# Interface edits in a minibinder against a PTS EIIB domain

The target was a PTS EIIB type-3 domain-containing protein from Lactobacillaceae, of the family that passes phosphate to sugars during bacterial uptake. Its site combined exposed helical surfaces with neighbouring loops.

Target sequence: MTKVLIVCGSGISSQLLKESAMRSTEAYHTDITFESTSFLNAPQEMDDSDLVLVAPQVSYHYEQLTAAHDRVEQIPDDIYAWLNGESLVKFTMRELDKNKVNE

Starting design, a three-helix minibinder of 66 residues: NQPELDSPATQARARRMMLRLLAELDRNEAGLLIAGDLFDAITSATTTREKLAVIERMKAKFKALQ

Folding the sequences together gives this model.
């Protein structure tokens, strides 16, 4: 089970994107689960996550998150703005596959 | 039925407005009251014009709750 953490300001908007993405993970039969959290709570959950995805509205905290986790990526504006769960799943798989190539 | 073609500037403005709306939902507990309606409406919108209409409607609804 691959765990992916979505970080936003308070957890409200990231919860919406998580729900959209989880619908698509069933369609793709992928072994990915998404969790949502606030920036303040992210440090408690990051160690258990294989990938951390950062909402555009908290991009100014990106450097702090990358200091605590080596797999932090910013979510493209178009994916987050339109709550596009399918695109998020595809984005996530591409980011995870980058690590497989390099091992 | 082809989606309407919008200018890149209009598409970028809609995206910025939506990101701002999502940030506002994160700052106020009233955001929980419209989160479901926003999700259903914005994920159903296909053209930039439809997305702008959703954003304006949800902003008005959110303002009314504050």
């Amino acid at each position: 089970m691959t765990k992916v953490l979505i970080v936003c300001g308070s957890g409200i908007s990231s919860q919406l994107l998580k729900e959209s993405a989880m619908r698509s993970t069933e369609a793709y039969h992928t072994d990915i689960t998404f969790e949502s959290t606030s920036f303040l709570n992210a440090p408690q959950e990051m160690d258990d996550s294989d990938l951390v995805l950062v909402a555009p509205q908290v991009s100014y905290h990106y450097e702090q998150l990358t200091a605590a986790h080596d797999r932090v990526e910013q979510i493209p504006d178009d994916i987050y703005a339109w709550l596009n769960g399918e695109s998020l799943v595809k984005f996530t798989m591409r980011e995870l596959d980058k690590n497989k190539v390099n091992e | 039925n082809q989606p309407e073609l919008d200018s890149p500037a209009t598409q970028a403005r809609a995206r910025r407005m939506m990101l701002r709306l999502l940030a506002e939902l994160d700052r106020n507990e009233a955001g929980l009251l419209i989160a479901g309606d926003l999700f259903d409406a914005i994920t159903s919108a296909t053209t930039t014009r439809e997305k702008l209409a959703v954003i304006e409607r949800m902003k008005a609804k959110f303002k009314a709750l504050q």

On the target, the site ran from loop residues S10 and G11 along a helix bearing I12, S13, L16, E19, S20 and R23. It also took in P56 and Q57 in another loop, and a stretch containing D77, D78, Y80, A81, W82 and L83. Each round applied edits to the best design so far, the incumbent. All structures were models, and effects on binding were predicted by scoring them rather than measured.

## Round 1: F39L+K51H

The binder's F39, in helix 2, lay against target L16, S20 and R23, while its K51, in helix 3, touched target W82. The variant scored about level with the starting design, which remained the incumbent. The leucine kept target L16 and R23 and exchanged S20 for L83, and the histidine still met W82. Binder D40 gained a salt bridge to target R23, and binder T43 reached target L83, without evident net benefit.

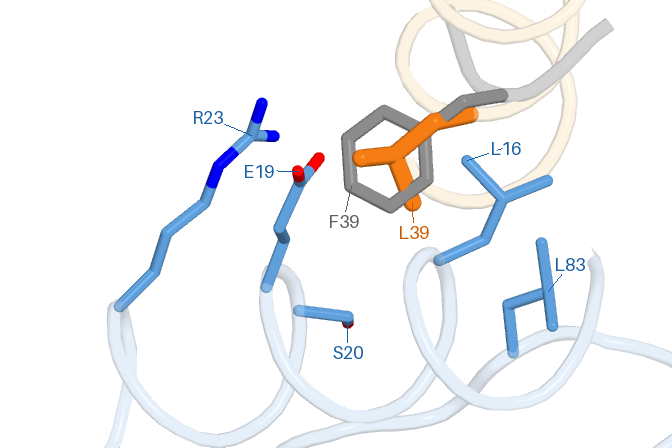
F39L, with the old side chain in gray, the new one in orange, and target L16, E19, S20, R23 and L83 in blue. These views use one predicted model apiece and draw its polar contacts as dashes; the discussion ignores those that don't recur across predictions.

## Round 2: M18I+D26N

In binder helix 1, M18 rested on target A81 and W82, and D26 hydrogen-bonded to target S10 and S13 and the backbone of I12 and S13. The pair scored far below the incumbent, and no reliable complex emerged. A carboxylate suits the exposed backbone NH groups at the start of a helix, so neutralising D26 was a plausible cause, though M18I could have contributed.

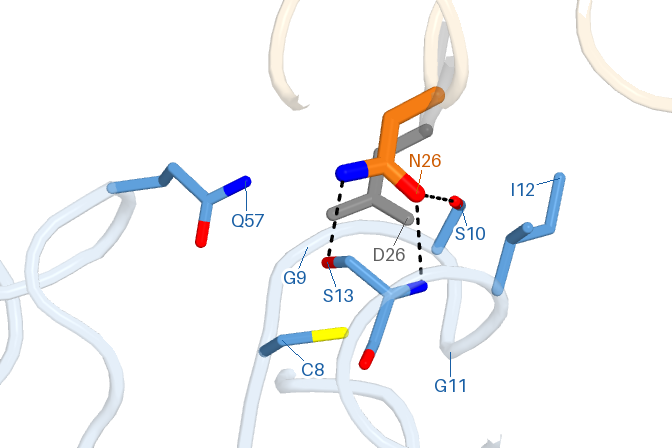
D26N beside target S10, G11, I12, S13 and Q57.

## Round 3: T10G+K51R

Binder T10, in helix 1, had no persistent target contact, whereas binder K51 leaned on target W82. These edits were predicted to boost binding and were carried forward. The glycine made no steady contact either, and the arginine stayed on W82. Its flat guanidinium group may suit an indole ring, but the unchanged contacts did not explain the gain.

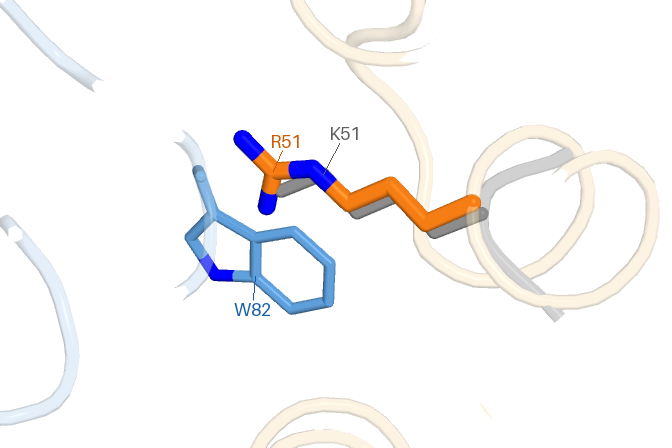
K51R next to target W82.

## Round 4: R15I+A23L

On binder helix 1, R15 touched target D77 and formed a salt bridge with D78, while binder A23 sat against target Q57. The variant scored far below the incumbent and could not be placed with confidence. Either the loss of the charge pair or crowding by the larger leucine might have been responsible.

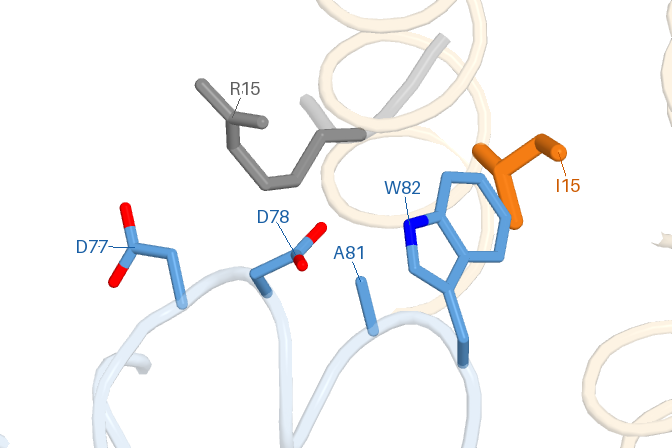
R15I with target D77, D78, A81 and W82.

## Round 5: R15K+F39W

Binder R15 paired with target D78, and binder F39 covered target L16, E19, S20 and R23. Editing both was predicted to diminish binding. The lysine preserved the salt bridge, while the tryptophan lost target E19. Binder D26 gained hydrogen bonds, but binder L19, L22 and I55 lost interactions with target Q57, S13 and W82, respectively. The bulkier ring may have shifted how the helices sat, although its effect was not isolated.

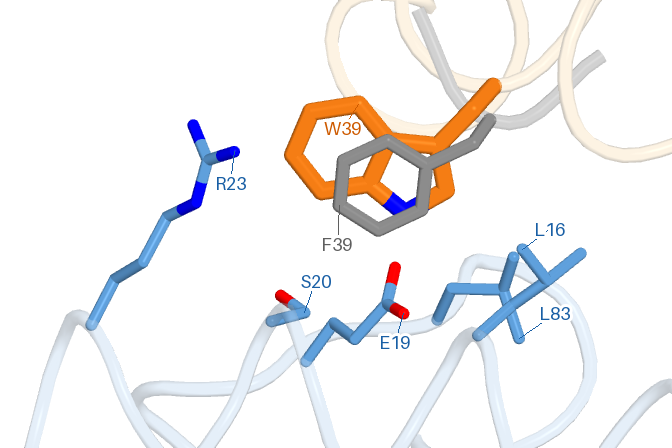
F39W among target L16, E19, S20, R23 and L83.

## Round 6: R15I+L25I+D37E

Binder R15 lay over target D77 and D78, binder L25 in helix 1 only grazed target I12, and binder D37 in helix 2 had no regular partner. This combination scored above the incumbent and replaced it.

I15 gave up the salt bridge but still touched both target aspartates and added A81 and W82. I25 settled against target I12, while binder D26 lost its bond to that residue's backbone. Added nonpolar contact probably outweighed the polar losses, though no single edit could be credited. Because R15I was tolerated here, A23L became the likelier culprit in round 4.

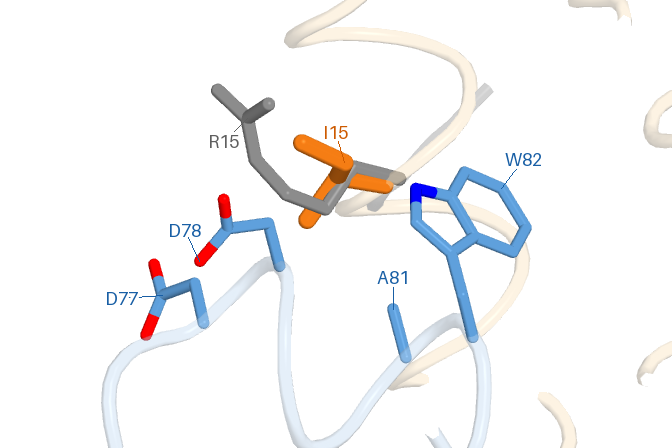
R15I facing target D77, D78, A81 and W82.

## Round 7: F39Y+R51M

The binder's F39 spanned the target helix from L16 to R23, and its R51 met target W82. Predicted binding was essentially unchanged, and the incumbent stayed. The tyrosine lost target R23. The methionine touched target A81 and W82, but binder A14, I15 and M18 all lost W82, suggesting that packing had been redistributed without being improved.

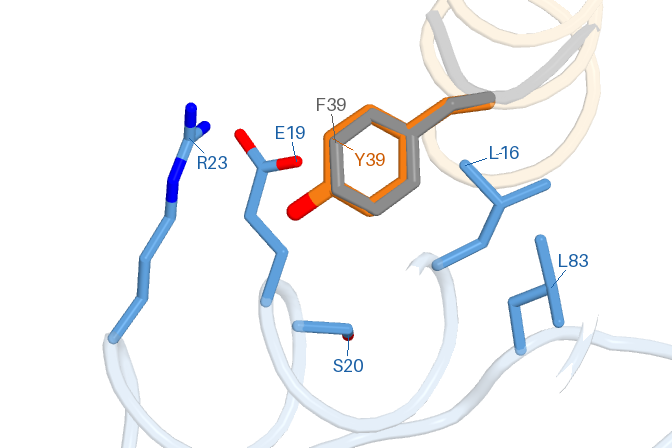
F39Y with target L16, E19, S20, R23 and L83.

## Round 8: I25F+F39R

Binder I25 rested on target I12, and binder F39 on the surface around target L16. The variant scored roughly even with the incumbent and was not kept. F25 scarcely reached I12 despite its size. R39 traded the ring's broad packing for a salt bridge with target E19 and contact with L83, so gains and losses may have cancelled.

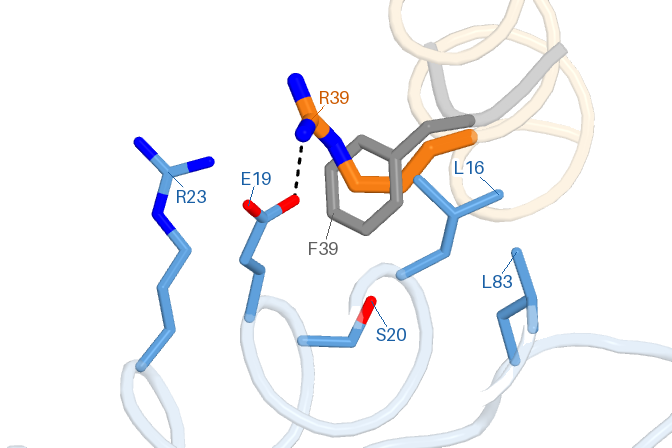
F39R near target L16, E19, S20, R23 and L83.

## Round 9: D26W+F39S

Binder D26 hydrogen-bonded to target S10 and S13, while binder F39 lay along the target helix. Their replacement was predicted to diminish binding sharply, and no dependable pose was found. Tryptophan could not mimic a small carboxylate, and serine offered little packing surface, so both patches may have suffered.

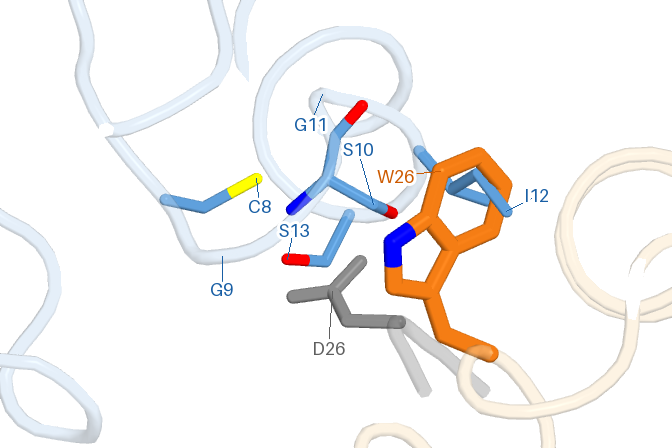
D26W beside the target segment from C8 to S13.

## Round 10: I15K+R51I

Binder I15 contacted target D77, D78, A81 and W82, sharing the last with binder R51. The variant scored far below the incumbent, with no trustworthy placement. Lysine at binder position 15 had still allowed a complex in round 5, as had histidine and methionine at 51 in other rounds. The β-branched I51 may have fitted poorly, or changing two neighbours of W82 together may have been too disruptive.

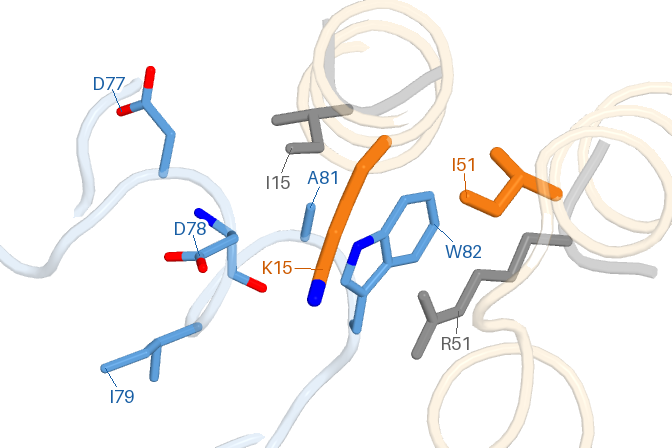
I15K+R51I around target D77, D78, A81 and W82.

## Round 11: D26A+F39Y

These edits shortened binder D26, the partner of target S10 and S13, and added a hydroxyl to binder F39, over target L16 and S20. A large loss of binding was predicted, and the binder's position was uncertain. Since F39Y had been accommodated in round 7, removal of the aspartate's hydrogen bonds was the more probable cause.

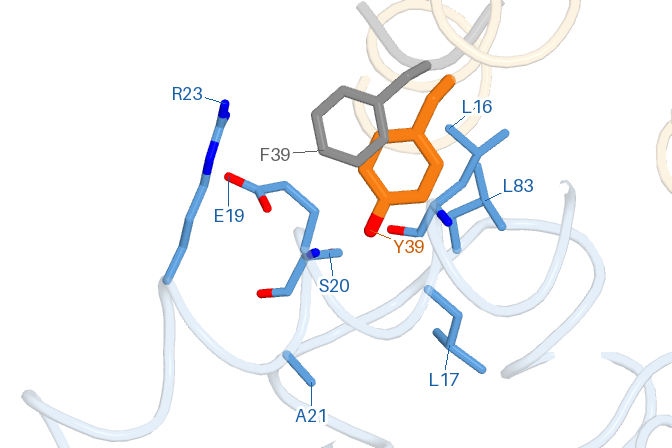
F39Y alongside target L16, E19, S20, R23 and L83.

## Round 12: A14L+D26Y+A35Q

The binder's A14, in helix 1, touched target W82, its A35, in helix 2, touched target L16, and its D26 bonded to target S10 and S13. With all three enlarged, the design scored far below the incumbent and gave no credible complex. Losing D26 may have sufficed, so the room available at either alanine remained unknown.

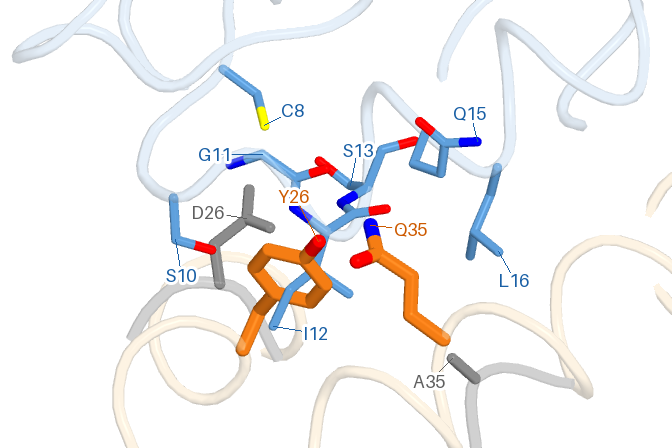
D26Y+A35Q with target S10, I12, S13 and L16.

## Round 13: I25V+D26L+R51M

Binder I25, D26 and R51 engaged target I12, the S10 and S13 pair, and W82, respectively. The edits were predicted to diminish binding greatly, leaving no reliable contacts to inspect. Leucine resembles aspartate in shape, but its side chain cannot accept hydrogen bonds. With R51M tolerated earlier, suspicion again fell mainly on position 26.

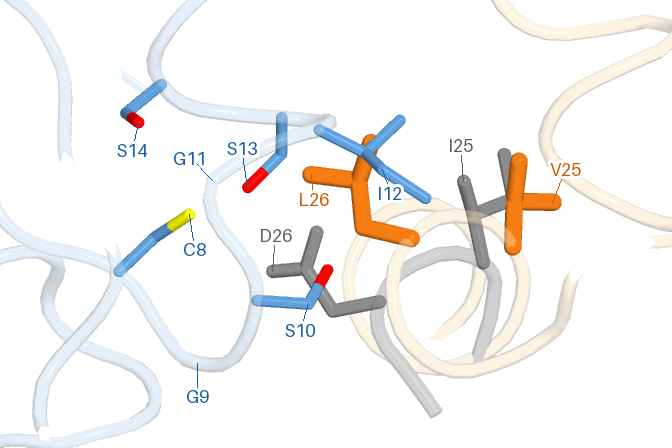
I25V+D26L by the target segment from C8 to S14.

## Round 14: Q2P+G36P

Neither binder Q2, in the N-terminal loop, nor binder G36, in helix 2, touched the target consistently. The double proline variant scored above the incumbent and took its place.

The prolines made no steady contacts themselves. Binder D26 gained contact with target G11 and recovered its bond to the I12 backbone, while binder L19 and A23 lost target Q57. Proline restricts the backbone and can bend a helix, so a change in seating was conceivable, but the contacts did not establish the cause.

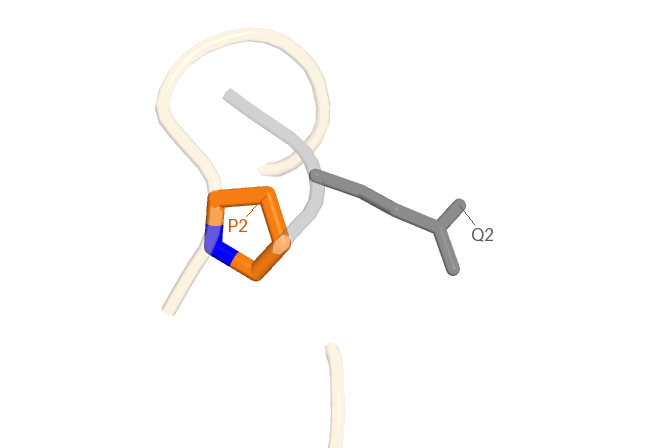
Q2P, with no target residue near enough to be drawn.

## Round 15: M18V+D26N

Binder M18 lay on target A81 and W82, and binder D26 bonded to the target's S13 side chain and the backbone of I12 and S13. The variant scored far below the incumbent, without a convincing pose. As in round 2, an amide seemed a poor substitute for the carboxylate, but both rounds also put a β-branched residue at binder position 18, leaving the effects entangled.

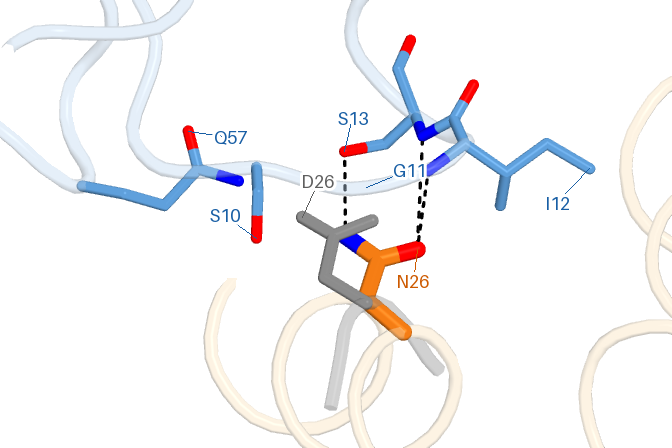
D26N near target S10, G11, I12, S13 and Q57.

## Round 16: D40E+E56R

Binder D40, in helix 2, and E56, in helix 3, lacked lasting target contacts. The edits left predicted binding about the same and were not retained. E40 formed a salt bridge with target R23, and binder D26 added a hydrogen bond to target Q57. Such polar pairs compete with water, which may explain the lack of benefit.

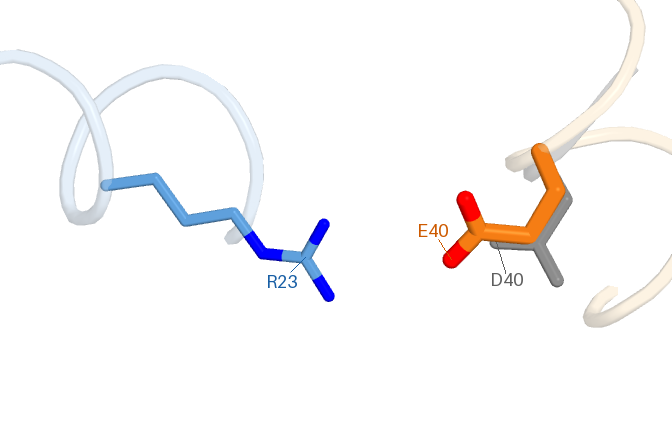
D40E beside target R23.

## The final design

The best design came from round 14 and scored far above the start. It carried Q2P+T10G+R15I+L25I+G36P+D37E+K51R, and its interface was predicted with confidence.

Final sequence: NPPELDSPAGQARAIRMMLRLLAEIDRNEAGLLIAPELFDAITSATTTRERLAVIERMKAKFKALQ

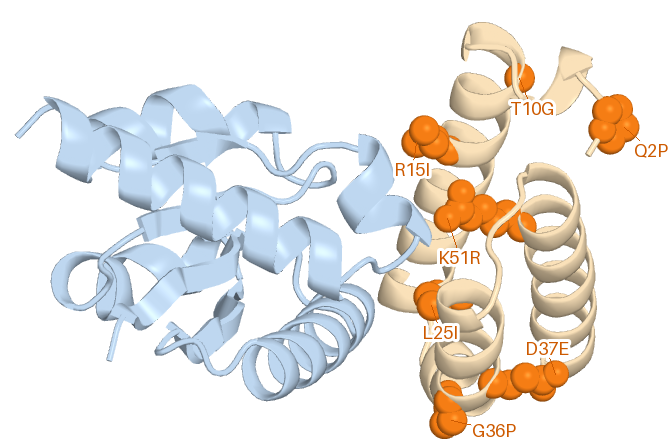
The final complex, with the target in pale blue, the binder in pale orange, and side chains that differ from the start as orange spheres.

## What the predictions favored

The most consistent preference was for aspartate at binder position 26, accepting hydrogen bonds where the target helix begins at I12 and S13. Every variant lacking it scored far lower, although each carried other edits too.

The rest of the favored interface was largely nonpolar. Binder A14, I15, M18, I42 and I55 surrounded target W82, joined by the long side chain of binder R51. Binder L19 and L22 covered target Y80, binder I25 and L32 met target I12, and binder A35 and F39 met target L16. Several of these positions were never varied, so their roles rested on modelled contacts alone. Binder position 39 appeared permissive, as variants with leucine, tyrosine or arginine could score about level with those holding phenylalanine.

The predictions argued against replacing binder D26, against I15K+R51I and, more tentatively, against added bulk at binder position 23 or tryptophan at 39. Variants with new salt bridges to target E19 or R23 brought no clear gain, and the bridge to target D78 proved dispensable in a design with more nonpolar contact.